# Shaping a minibinder against a VRR-NUC domain-containing protein

The surface we are looking at is a strand and a neighbouring helix on a VRR-NUC domain-containing protein. It offers exposed backbone, a hydrophobic patch and a row of arginines. Our 72-residue minibinder covers it mainly with a long helix and a short strand.

Here is the target: MRKRESKLWQRIKKHITKPHLIRVESNTINGIPDINGCWSGKEFWLELKSDKVGYPKLSKWQISWINKRIKHGGIVIICNETLLEKKLKLYRPLSAITDPRLLKPRFSFSFPVQWPAVQRALRVFLRELPAAEARSRDEEQRIGEEIERHLGSVTSQDLEEA

And here is the starting binder: EEEEEEEEEEEEEEYVEDLIEIILEGIEQSGGSEEFVEYYYIYFTPTDIRLLEEQKAKGRIDDILAYVLKNQ

Predicted complex (target, then binder):
């Protein structure tokens, strides 16, 4: 674990106290997330990142491991501390990651981080049902297509005013 | 016999309650709704918005929460 990620872990362990969190180190399997957690019977993995850029810098091994876990219905949460933007971003990928730059955070907290809100956000991820998320994505596509039809005649006005 | 339907309703209620509590707790810790939208960002899915609007129609969401939904 890198120095900045280790410092992030110490803050998480200090402030995120309701789930059972353990740091996992493997010398045999590449790409395993740093933290395993369990909260109210729900198990999850937590990948910690702390870098300047605004997206999580995942290795190919981390992407492969995460994608395999998600395919089997597992919960993986990515916690990215972006130092240039001064934010803590939380992601829960629901489908295979192809490009980490395309990941969208579900929650973003500006520094100084309000840790009680982060802890509750973790619980929201654990209470999200896979079926509910699938319906939400289908609805987003359908709604987006409807909005695109309507906004095709209106969006030009917004652009002209800029 | 109808326990499964009741459990599904409870899960949806717990999910929506957590979303509401993140917002309310964040507003309290930030010092107001304007401060909240400055410090927090929440991506609300269309499903999230629908569920939250149902809670607003039931009178369980006040104008403070509505302000946050408009400015995300």

The binder's first helix lies across the target's Phe107, Ala121 and Val124, and meets its Arg120, Arg123 and Arg127. The binder's strand pairs with the target backbone from Arg106 to Ser110. Residues numbered above 72 always belong to the target.

Every structure and every effect on binding here is computed rather than measured. We compare each variant with the reference, meaning the best design up to that point.

## Y39L and Y41H

Between the starting design and the Y39L, Y41H variant, neither is predicted to be the better binder. The binder's Tyr39 and Tyr41 rest against the target's Ser110 and Ser108 and pair with them through the backbone. Leucine and histidine give up that packing but preserve the pairing, and Leu39 adds a backbone hydrogen bond to Ser110. The preserved pairing may be why little changes. We keep the reference.

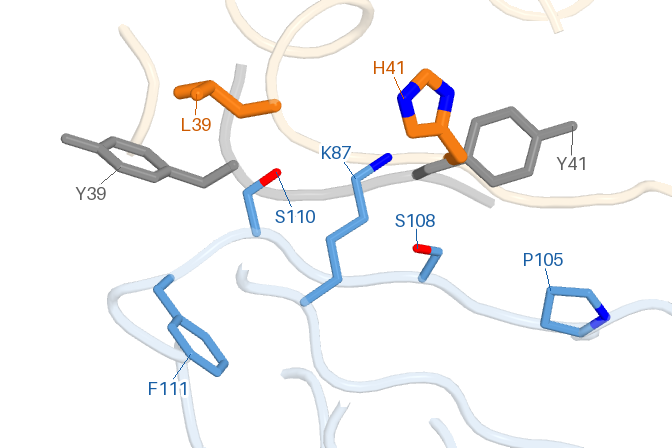
Y39L and Y41H near the target's Ser108 and Ser110, with old side chains in gray, new ones in orange and target residues in blue. The close-ups each come from a single predicted structure, whose polar contacts are dashed; the text follows the consensus of the predictions, so the two can differ.

## D18L

For binding to the target, D18L is predicted to be harmful. Asp18, in the binder's first helix, forms salt bridges with Arg120, Arg123 and Arg127. Leucine cannot, and the variant has no reliable placement on the target. This particular design may depend on those bridges, so the aspartate stays.

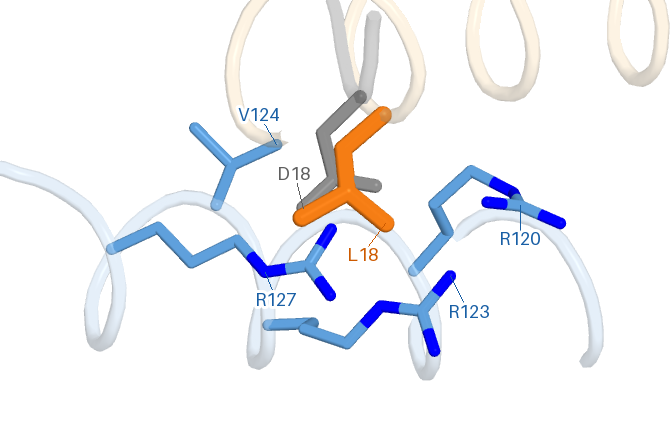
D18L laid onto the reference pose, beside the target's Arg120, Arg123, Val124 and Arg127.

## Y15H and D18E

Set against the reference, the Y15H, D18E variant is predicted to bind worse. The binder's Tyr15 hydrogen-bonds to Arg106 and leans on Val124, Arg127 and Glu128. Histidine has a shorter reach, while glutamate carries the charge of Asp18 farther out. The complex becomes too uncertain to read, and we cannot say which replacement is responsible. Neither is kept.

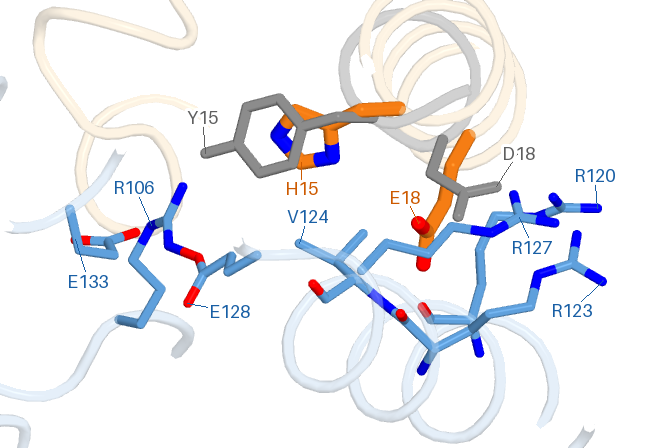
Y15H and D18E laid onto the reference pose, near the target's Arg106, Arg120, Arg123, Val124 and Arg127.

## E25I

The thing to know about E25I is that it greatly strengthens the predicted interaction. Glu25, farther along the binder's first helix, forms a salt bridge with Arg120. Isoleucine instead settles against Gln114, Pro116 and Ala117. Nearby, the binder's Ile22 reaches Phe109, and its Gln29 gains a hydrogen bond to the backbone of Pro112. A branched hydrocarbon seems to suit this largely nonpolar patch better than a charge does. This variant becomes the reference.

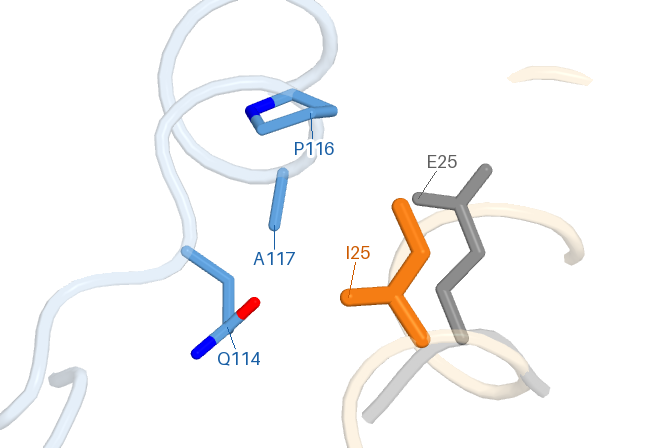
E25I beside the target's Gln114, Pro116 and Ala117, with the old binder laid onto the new pose.

## L19F and I25S

So, L19F with I25S versus the reference: the variant is expected to bind much more weakly. In the binder's first helix, Phe19 keeps the leucine's contacts with Phe107 and Val124 and also touches Arg106. Ser25, however, makes no lasting contact. The Glu14–Arg127 and Asp18–Arg120 salt bridges go, as does the contact of Ile22 with Phe109. Uncovering the nonpolar patch is a plausible cause, though the bulkier ring could contribute. We drop both replacements.

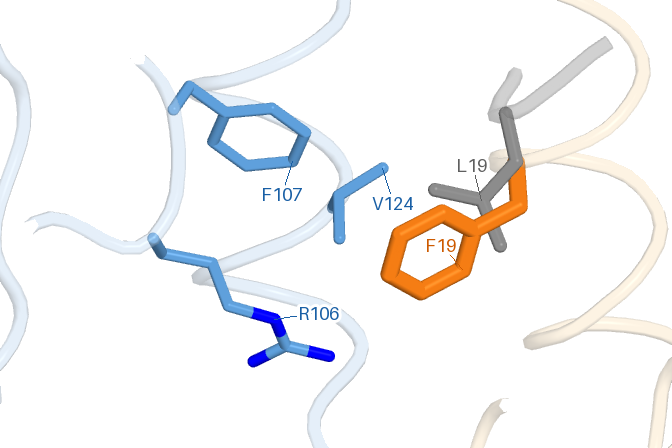
L19F beside the target's Arg106, Phe107 and Val124.

## Q29I and F36Y

As far as predicted binding goes, Q29I with F36Y is detrimental. The binder's Ile29 still touches Gln114, but has no amide to hydrogen-bond with the Pro112 backbone. Position 36, in the second helix, makes no consistent target contact with either ring. The pose also shifts, so the lost hydrogen bond is only one possible explanation. The reference stands.

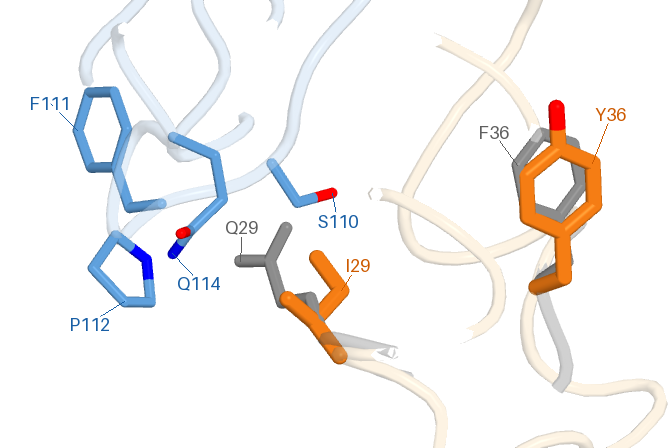
Q29I and F36Y, with the target's Ser110, Phe111, Pro112 and Gln114.

## E21D

Of the reference and the E21D variant, the reference is predicted to be the far better binder. Glu21 extends from the binder's first helix to lie along Arg120. Aspartate has the same charge but is a carbon shorter, and with it the binder finds no dependable pose. Reach may matter here, and aspartate is also less favourable in a helix. Glu21 stays.

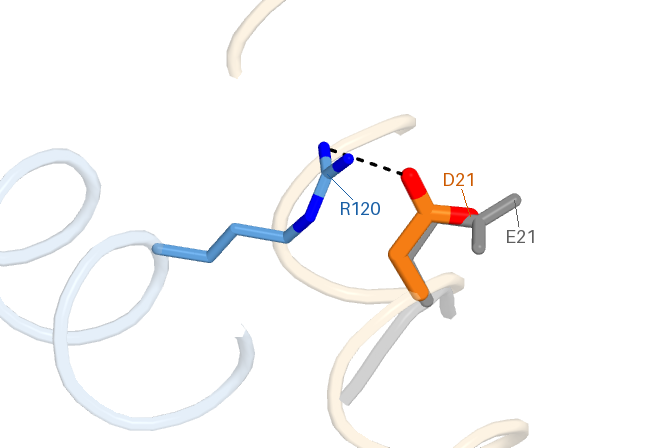
E21D beside the target's Arg120.

## E38N

E38N is expected to harm binding. Glu38, in the binder's second helix, only grazes Ser110. The asparagine variant gains a backbone hydrogen bond to that serine, while the binder's Leu19 loses contact with Val124. Perhaps the helices seat differently, but these contacts offer no clear explanation. The replacement is set aside.

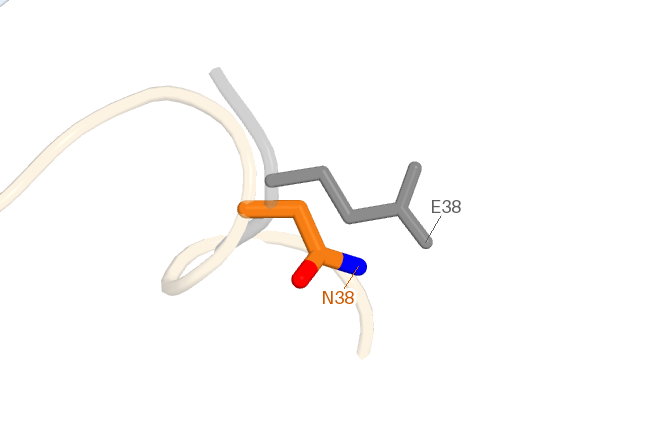
E38N, with no target residue close enough to be drawn.

## D18L on the E25I background

Against a reference that now carries Ile25, the D18L variant's predicted binding is much worse. Here the binder's Asp18 bridges to Arg120 and Arg123 and also touches Val124. With leucine, the placement is again uncertain, suggesting that Ile25 is not enough to make up for the lost charge. We keep Asp18.

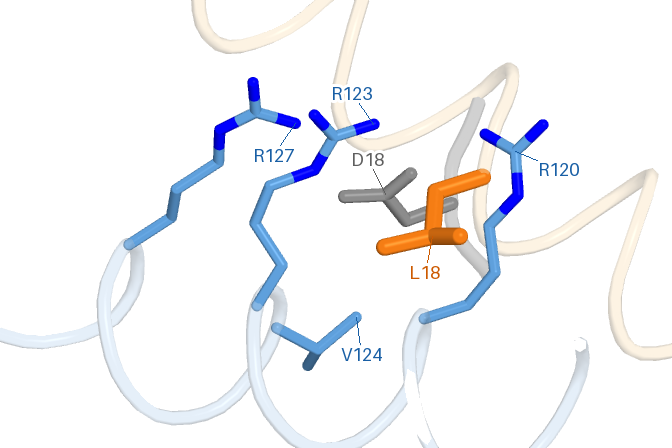
D18L laid onto the reference pose, facing the target's Arg120, Arg123, Val124 and Arg127.

## Y43F

What we see with Y43F is that it leaves the predicted interaction about where it is. Tyr43, in the loop after the binder's strand, rests against Arg106 and holds it through backbone hydrogen bonds. Phenylalanine preserves all of this, so the hydroxyl appears dispensable. With nothing gained, the reference is unchanged.

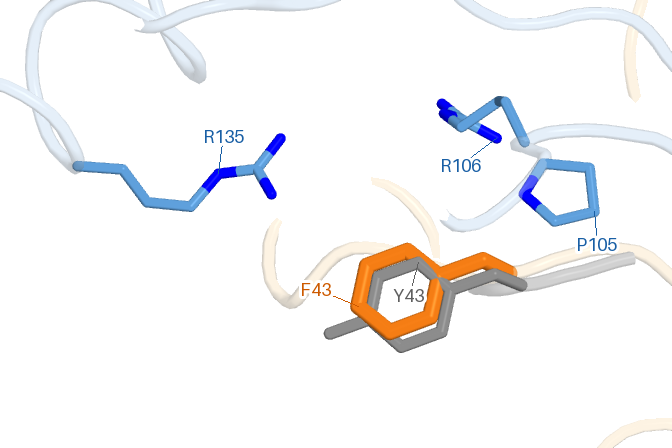
Y43F near the target's Pro105 and Arg106.

## Y43D

Now Y43D versus the reference: the variant is predicted to bind more tightly. Asp43 retains the contacts with Arg106 and adds packing and a salt bridge with Lys104. Elsewhere, the binder's Gln29 gains a hydrogen bond to the Ser110 backbone, and its Tyr40 leaves Ala117. Since phenylalanine makes little difference, the likely advantage is a negative charge beside a basic stretch of the target. This is our new reference.

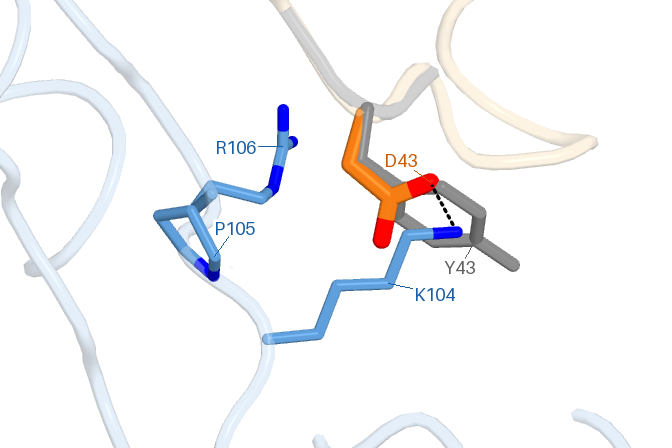
Y43D beside the target's Lys104, Pro105 and Arg106.

## D18L and I61L

For predicted binding, D18L together with I61L is beneficial. The binder's Leu18 gives up the aspartate's salt bridges and lies against Arg120, Arg123 and Val124. Arginine has a hydrocarbon stem, which can suit a leucine. The binder's Glu21 now bridges to Arg120, Ile25 also touches that arginine, and Tyr40 returns to Ala117, though Gln29 loses its bond to Ser110. Position 61, in a loop, has no persistent target contact before or after.

Why does leucine fare differently this time? Asp43 may anchor the binder well enough to permit the exchange, or Leu61 may alter the fold. These variants cannot separate the possibilities. Both replacements join the reference.

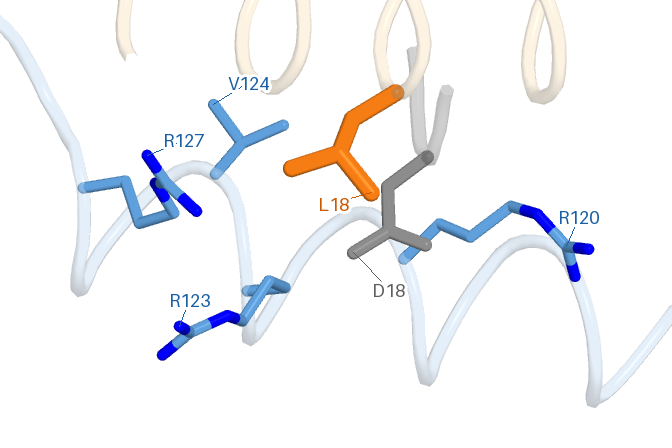
D18L beside the target's Arg120, Arg123, Val124 and Arg127.

## I20A and T47R

Between the reference and the I20A, T47R variant, the predictions strongly favor the reference. Thr47, in the binder's third helix, touches Leu129, and arginine loses that contact while adding positive charge near a basic surface. Neither isoleucine nor alanine at position 20 holds on to the target, but the smaller residue could loosen the binder's own core. Either replacement could be responsible, and neither is kept.

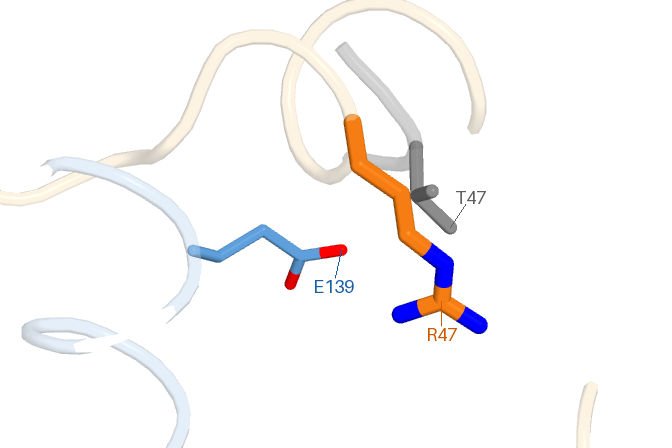
T47R near the target's Glu139, with the old binder laid onto the new pose.

## E14Y and I22E

E14Y with I22E is predicted to be very harmful to binding. In the reference, the binder's Glu14 forms a salt bridge with Arg127, and Ile22 nestles among Phe107, Phe109, Arg120 and Ala121. The variant removes the first charge and introduces one at a largely hydrophobic site. No trustworthy pose emerges. Both replacements look chemically costly, but we cannot divide the blame. The reference stays.

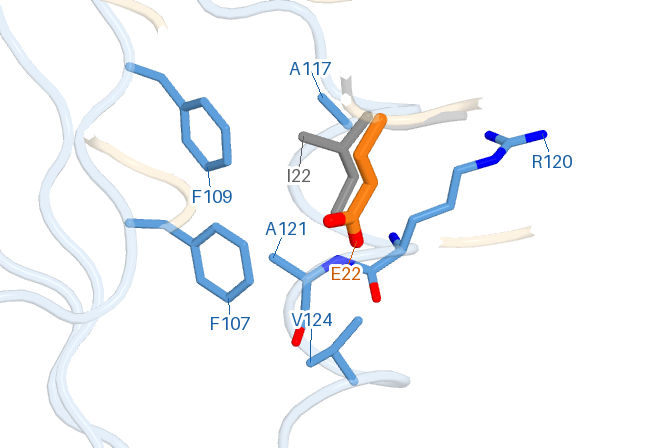
I22E laid onto the reference pose, among the target's Phe107, Phe109, Ala117, Arg120, Ala121 and Val124.

## E14K

Compared with the reference, the E14K variant is predicted to bind far worse. The binder's Lys14 still touches Arg127, but like charges now sit where there was a salt bridge. Its Glu11 picks up a bridge to that arginine, while Ile22 loses Phe109. Repulsion probably outweighs the compensation, and we retain Glu14.

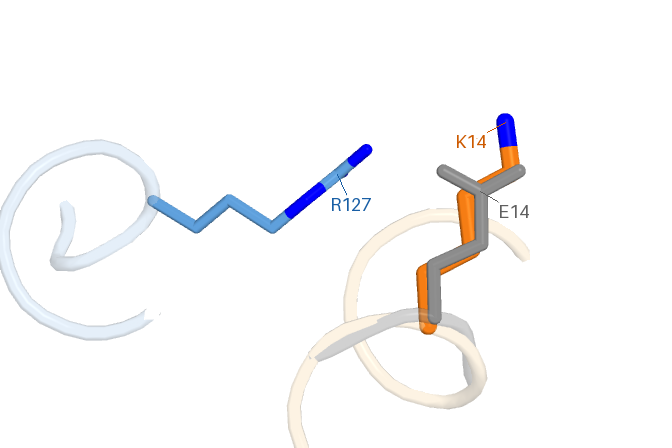
E14K beside the target's Arg127.

## Y41R

The point about Y41R is that it greatly weakens the predicted interaction. In this reference, Tyr41 on the binder's strand hydrogen-bonds to Lys104 and rests against both Lys104 and Ser108, besides pairing with the Ser108 backbone. With arginine, the binder's position becomes uncertain. Histidine was tolerated here in an earlier design, alongside Y39L, so the trouble may be a long, positive side chain close to Lys104. Tyr41 stays.

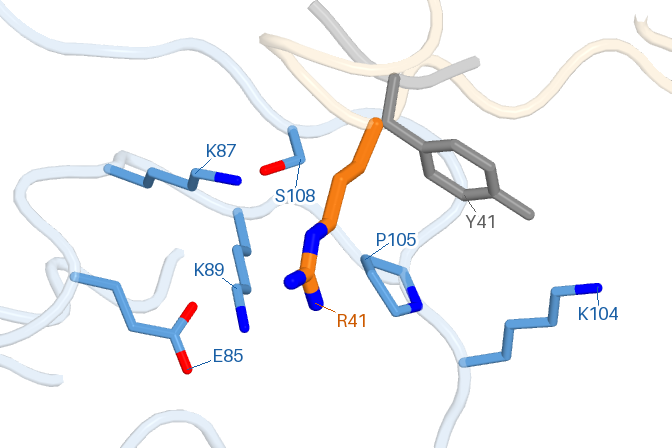
Y41R laid onto the reference pose, near the target's Lys87, Lys89, Lys104 and Ser108.

## What this target wants from a binder

The best design overall carries D18L, E25I, Y43D and I61L. It has a confidently modelled interface and is predicted to bind far better than the start.

Here is its sequence: EEEEEEEEEEEEEEYVELLIEIILIGIEQSGGSEEFVEYYYIDFTPTDIRLLEEQKAKGRLDDILAYVLKNQ

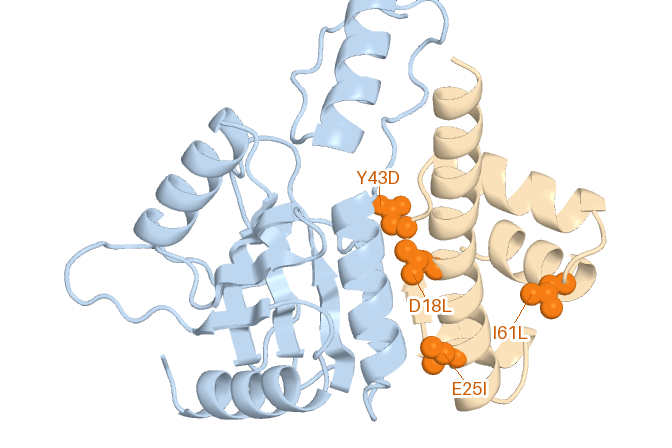
The final complex, with the target in pale blue, the binder in pale orange and side chains that differ from the start as orange spheres.

The predictions favor a helix with a hydrophobic face. The binder's Leu19 and Ile22 cover the area around the target's Phe107, Phe109 and Val124, and Ile25, the clearest single gain, covers Pro116 and Ala117. Leucine at binder position 18 is favored only in the company of Asp43 and Leu61, with aspartate preferred in the earlier designs.

Around that face, they favor acidic side chains with the right reach: the binder's Glu14 for Arg127, Glu21 for Arg120 and Asp43 for Lys104. Its Asp48 also bridges to Arg106, though that position is untested. Tyr15, Gln29 and Thr47 are worth retaining, on the weaker evidence of paired replacements.

The favored designs also keep the backbone pairing from binder positions 39, 41 and 43 to the target's Ser110, Ser108 and Arg106. The predictions argue against positive charge at 14 or 41, a shorter acid at 21, asparagine at 38, and probably polar side chains at 22 or 25.